User: A tryptophan sits on a strand at this site on a YbjN domain-containing protein from Sphingomonadales. How does my 89-residue minibinder meet it?

Target: MNVRWLLAALAAGVMAPSVAEAATTVTAIRPDGVAEALTNLGYTAELAKDANGDPLINADIGGWQAALMFYECNEKTHDGCQSLQFVANFTPEKKFTAEDAVKFMRNTRFASVSLTQDQSVTMTWDVVTGKGIDLEVFSNAVDMFRSAMDTLGTEVFK

Starting binder: MALEKFRFTNSPKSLSQEEFDAEAWAKAIEKEMGVDAKEVKAKLEALVKAAKASKDTAWFQQAIKKDGRILVVAARPGPGGTFQIRAVR

Folding the sequences together gives this model.
Amino acid sequence: MNVRWLLAALAAGVMAPSVAEAATTVTAIRPDGVAEALTNLGYTAELAKDANGDPLINADIGGWQAALMFYECNEKTHDGCQSLQFVANFTPEKKFTAEDAVKFMRNTRFASVSLTQDQSVTMTWDVVTGKGIDLEVFSNAVDMFRSAMDTLGTEVFK
Amino acid sequence: MALEKFRFTNSPKSLSQEEFDAEAWAKAIEKEMGVDAKEVKAKLEALVKAAKASKDTAWFQQAIKKDGRILVVAARPGPGGTFQIRAVR
Repeated sequence: MNVRWLLAALAAGVMAPSVAEAATTVTAIRPDGVAEALTNLGYTAELAKDANGDPLINADIGGWQAALMFYECNEKTHDGCQSLQFVANFTPEKKFTAEDAVKFMRNTRFASVSLTQDQSVTMTWDVVTGKGIDLEVFSNAVDMFRSAMDTLGTEVFK
Repeated sequence: MALEKFRFTNSPKSLSQEEFDAEAWAKAIEKEMGVDAKEVKAKLEALVKAAKASKDTAWFQQAIKKDGRILVVAARPGPGGTFQIRAVR
């Protein structure tokens, strides 16, 4: 057995990328990693695909149903995506007006609110991850989105 | 809490309109929440209509509220004109 070969193999292993960095970042490039990050934060997350074959995550975030949509993906392979969009859709029983949406957005950071032709109130927030953002940044984004859903849901369903 | 004994699946199943028994769902929610089944049925039907009309694959949701308690109900489009629906706590 050549012991010198074993030592050379260990030296090559030192060139491996930082495992802590890979475990502590979130990127739309790896949708399973995004779903894992949500699960590790204590949320339910289900990785799926949309009608175009692009990644989609269905999530229960504090009792509210949300999705993470993936954008800027490779058109053929449907991977290598560069950004996420948090999405929550609310179906009001009472009219929710454009003035209500503007008032909400004036008092809530990060959230965009739109009204569909069919009465839905859609809240979105886009996050560009590129090759990765810190897990703590992602966690804070999720927490703020959860808080915005609580506020909007309260207003829509009062 | 009775919600765990009564929850309407966390693994969505795609349903046709004929497979969805909105009245049975409404009566189950009435029993759990103490709300009027007629009002719940109307909310469920509006929710399904919104989800089926959408090109968006994300969940559409409503809240059923009683005495500070909230039950979230959600629906989204499924393949071939089906939809998925669930109740969440």

Model: That is target W64, contacted by binder Q61 and V72. The binder's second strand runs alongside target N89 and T91. All structures and binding effects here are computed, not measured. Each design mutates the best binder so far, called the template.

User: Is binding diminished in the A63L+I70R design?

Model: No, it is predicted to be enhanced, and this becomes the template. On the binder's second strand, L63 keeps alanine's contact with target F157. On the third, R70 reaches target W64, where isoleucine had no lasting contact. Longer side chains may cover these aromatic rings better, though either mutation could be responsible.

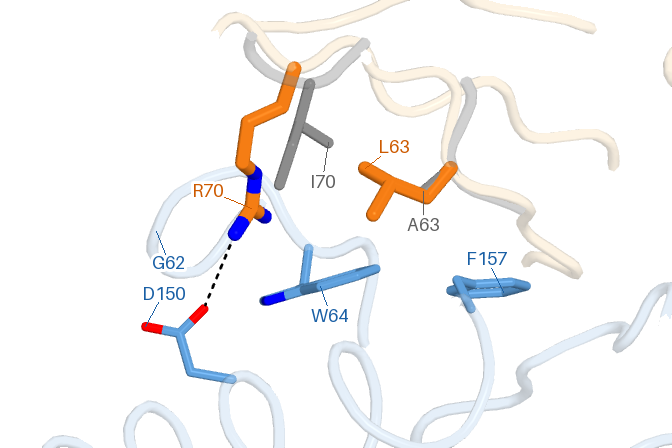
A63L+I70R near target W64 and F157, with old side chains gray, new ones orange and target residues blue. Each close-up shows one of several predicted models, with close polar atoms joined by dashes; the discussion ignores those that don't recur across predictions.

User: Is L47F+D56H harmful or helpful to the complex?

Model: Harmful, the predictions say. Helix residue 47 goes from grazing target T91 to resting against it. Loop residue 56 still skims target N89, and now T116 and D118 too. These added contacts do not explain the decline.

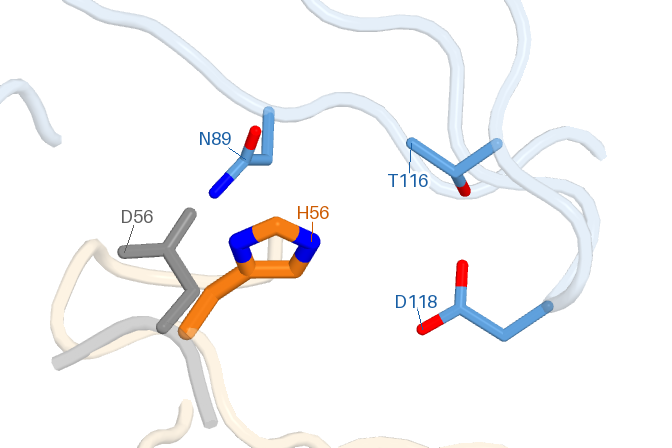
D56H near target N89, T116 and D118.

User: Rank F60L+R70A against the template: which binds more strongly?

Model: The template, by a wide predicted margin. Binder F60 lies against target N89 and S120, and binder R70 against target W64. Shrinking both may remove useful packing, but the variant cannot be placed reliably.

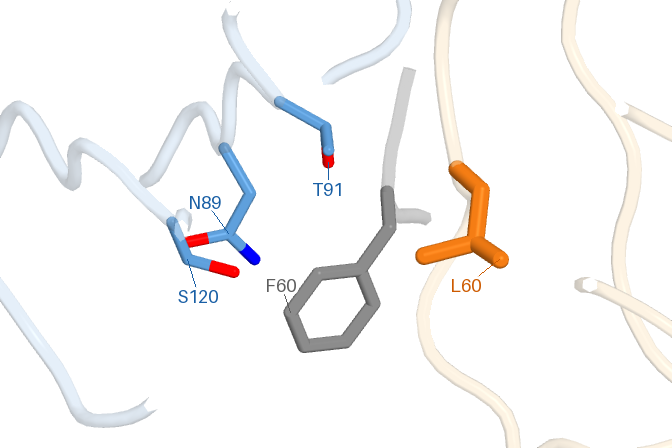
F60L near target N89, T91 and S120.

User: What would you expect A58G+L63S to do to binding strength?

Model: Probably weaken it greatly, with no dependable pose emerging. Loop residue A58 only brushes target A67 and N89, while binder L63 meets target F157. Serine may forfeit that hydrophobic contact, and glycine may loosen the loop.

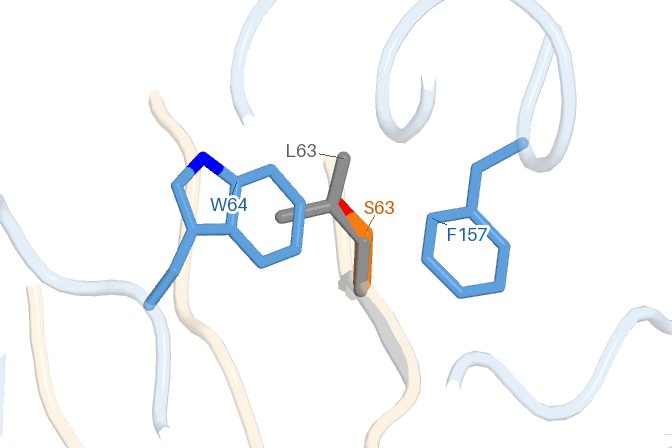
L63S near target W64 and F157.

User: Does W59F+R89Q represent an improvement in binding?

Model: Yes, a predicted improvement, and both mutations join the template. In the binder's loop, F59 keeps tryptophan's packing with target N58 and Q65 and its backbone hydrogen bond to target N89. The binder's last residue loses a faint contact with target G63. Nothing in these contacts accounts for the gain.

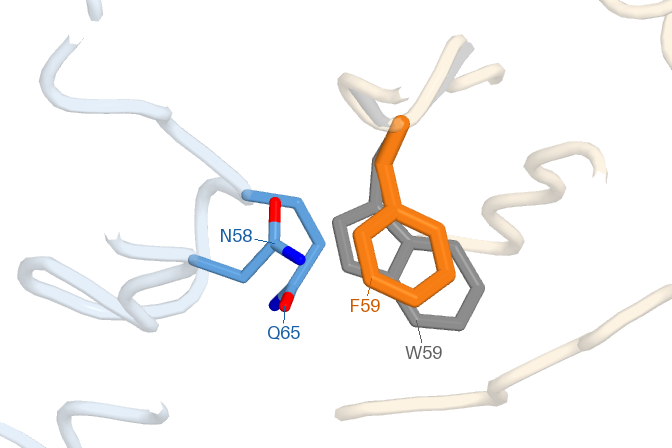
W59F near target N58 and Q65.

User: Would A74Y+R86M bind more weakly than the template, or more strongly?

Model: Far more weakly is the prediction, and its placement is uncertain. On the binder's third strand, A74 sits against target Q65, where tyrosine may not fit. On the fourth, methionine cannot reproduce R86's salt bridge to target E46 or its hydrogen bond to Q65.

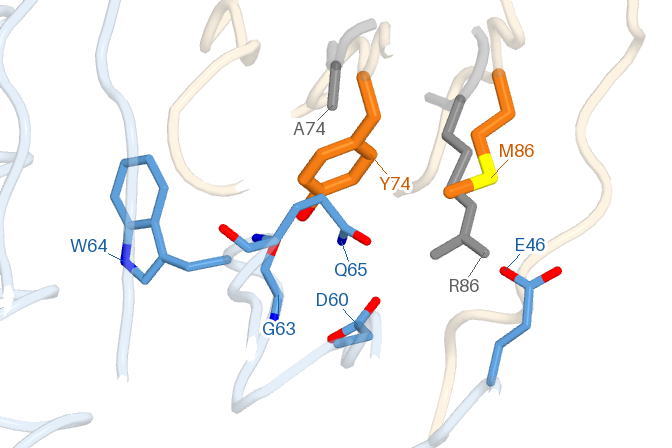
A74Y+R86M overlaid on the template's pose, near target E46, W64 and Q65.

User: Is binding diminished in Q61H+V72D?

Model: Yes, sharply diminished in the modelling, with no credible pose. Binder Q61 nestles among target W64, Q65 and F90 and hydrogen-bonds to the target's backbone. Histidine may miss that geometry, while V72D would put a charge where a nonpolar third-strand residue meets target W64.

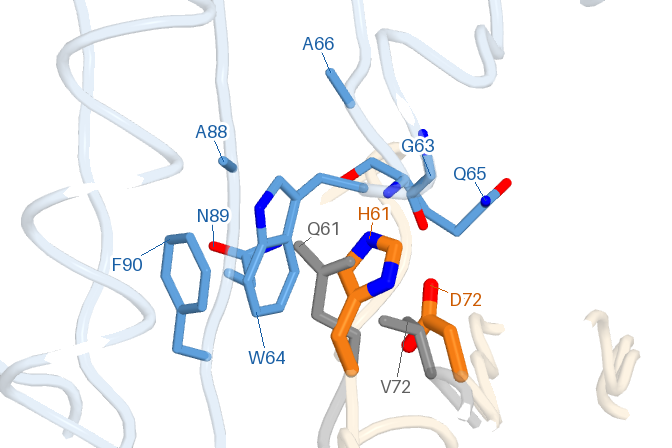
Q61H+V72D overlaid on the template's pose, near target W64, Q65, N89 and F90.

User: Is L47Q+F60L harmful or helpful?

Model: Predicted to be very harmful, leaving the new contacts unknown. Binder L47 hardly reaches target T91, so I suspect the loss of the F60 ring from target N89 and S120. Both F60L designs fare badly, though neither isolates it.

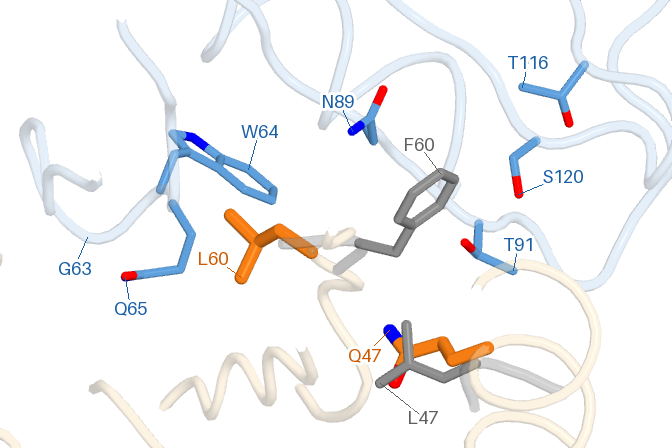
L47Q+F60L overlaid on the template's pose, near target N89, T91 and S120.

User: Which binds more strongly, Q62I or the template?

Model: The variant appears stronger in the predictions and becomes the template. On the second strand, I62 still lies against target T91 but gives up glutamine's hydrogen bond there and its contact with target F157. Binder K43 also loses its salt bridge to target E93. The gain may instead reflect isoleucine's preference for strands, steadying this edge.

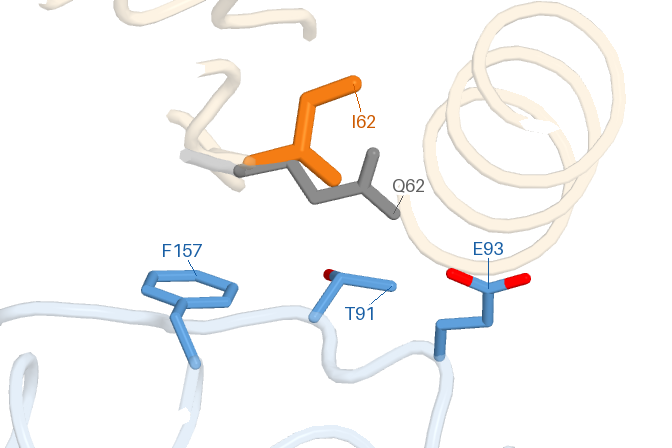
Q62I near target T91, E93 and F157.

User: What do you expect F60I to do to binding, if anything?

Model: Probably weaken it. I60 keeps contact with target N89 but loses target S120, and the returning salt bridge from binder K43 does not compensate. A branched side chain may suit this surface less than a flat ring.

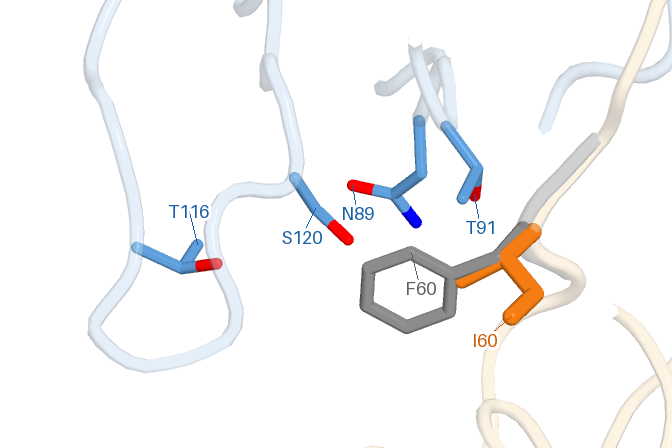
F60I near target N89, T91, T116 and S120.

User: Is T9S+D56N an improvement?

Model: No, predicted binding is neither better nor worse, so the template stays. Both loop positions lack stable contacts beforehand. Now S9 just grazes target E46, and N56 target V87 and N89, which suggests they are peripheral.

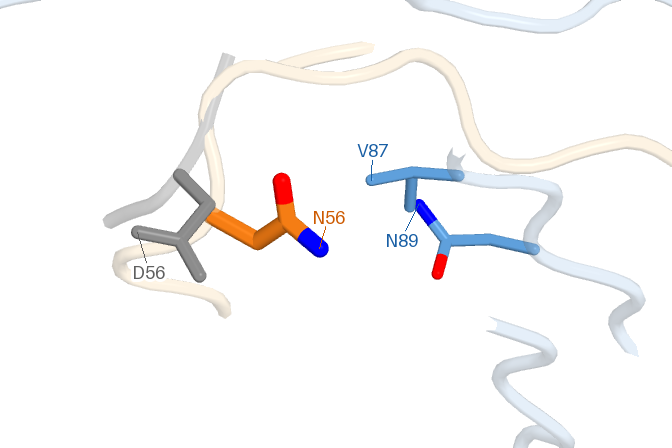
D56N near target V87 and N89.

User: Would Q61D bind more weakly or more strongly?

Model: Much more weakly, I expect, and no trustworthy pose is found. Glutamine's side chain hydrogen-bonds to the backbone of target Q65 and N89. Aspartate cannot donate such bonds and would probably bury a charge near backbone carbonyls.

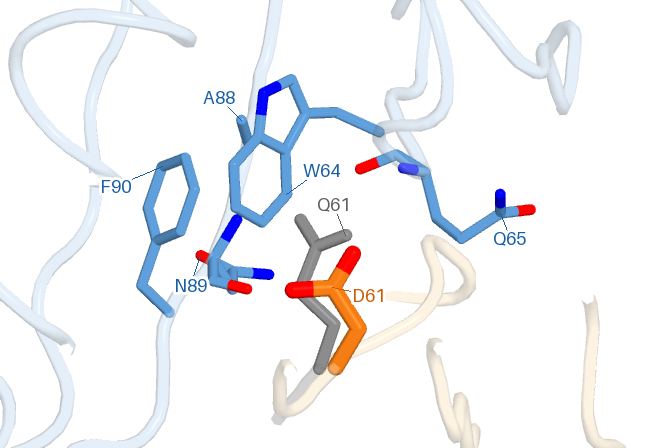
Q61D overlaid on the template's pose, near target Q65, N89 and F90.

User: Is binding diminished in D56N+F60H?

Model: No, it is modelled as about equal, and the template stands. N56 again skims target V87 and N89. Like isoleucine, H60 keeps target N89 and loses S120, so its flat aromatic ring may matter more than reaching that serine.

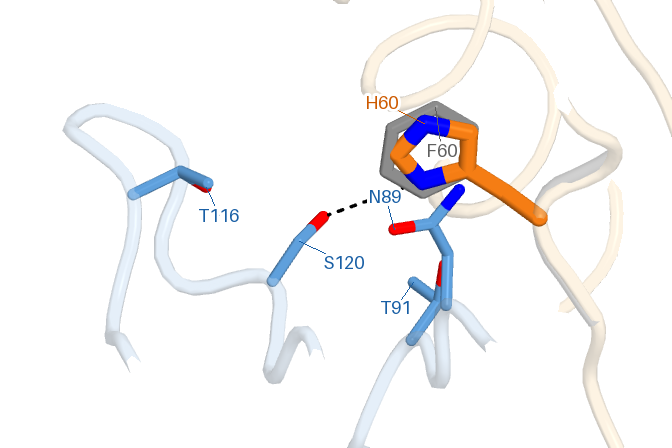
F60H near target N89, T91, T116 and S120.

User: Does F59N+Q61I harm or help the complex?

Model: It is predicted to harm it severely, with no convincing placement. Asparagine removes the ring lying against target N58, and isoleucine removes the amide bonded to the target's backbone. Either loss could be responsible.

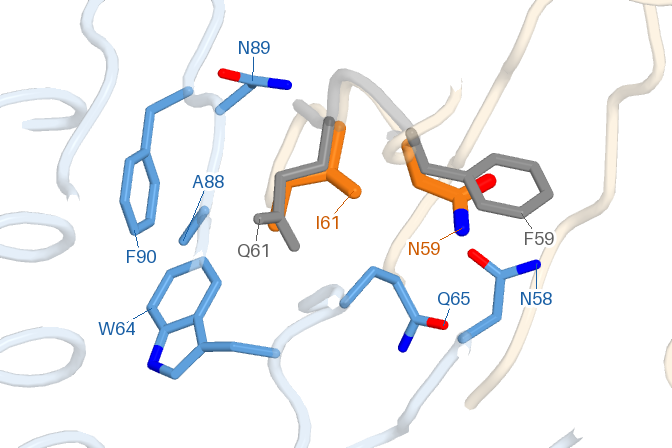
F59N+Q61I overlaid on the template's pose, near target N58, Q65 and N89.

User: Rank T57Y+Q61N against the template: which is stronger?

Model: Neither; their predicted binding looks equivalent, so the template is kept. Loop residue Y57 retains threonine's contact with target D50 and adds target A51. N61 trades packing against target F90 for W64 but preserves the hydrogen bonds, suggesting that the amide matters more than its reach.

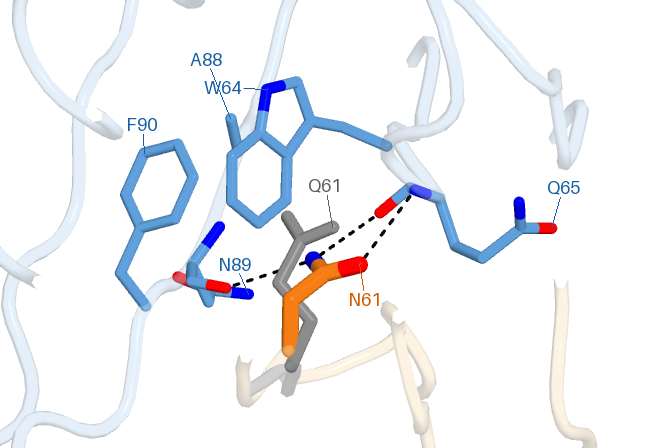
Q61N near target W64, Q65, N89 and F90.

User: Which design is best overall?

Model: The one carrying W59F+Q62I+A63L+I70R+R89Q. It has a confidently modelled interface and is predicted to bind far better than the start.

Final binder: MALEKFRFTNSPKSLSQEEFDAEAWAKAIEKEMGVDAKEVKAKLEALVKAAKASKDTAFFQILIKKDGRRLVVAARPGPGGTFQIRAVQ

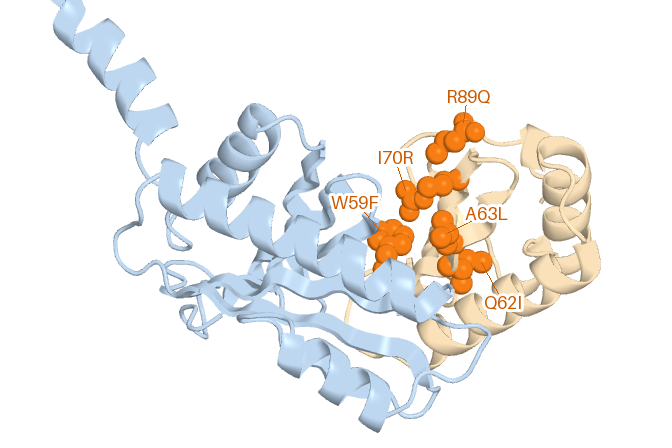
The final complex, with the target pale blue, the binder pale orange and side chains that differ from the start as orange spheres.

User: What does this target want from a binder?

Model: The predictions favor an interface carried by binder residues 59 to 63, pairing backbone to backbone with target N89 and T91. Position 61 does best with a neutral amide, and 60 with a flat ring against target N89. Isoleucine suits 62, beside target T91.

With less certainty, because the mutations come in pairs, they favor phenylalanine at 59 against target N58, leucine at 63 against target F157, and a nonpolar residue at 72 against target W64. The same goes for a small residue at 74 and arginine at 86, both beside target Q65. Binder R70 is retained, though its W64 contact does not persist in the final model.

The predictions argue against aspartate at 61 and aliphatic residues at 60 and, more tentatively, against charge at 72, bulk at 74 and small polar residues at 59 or 63.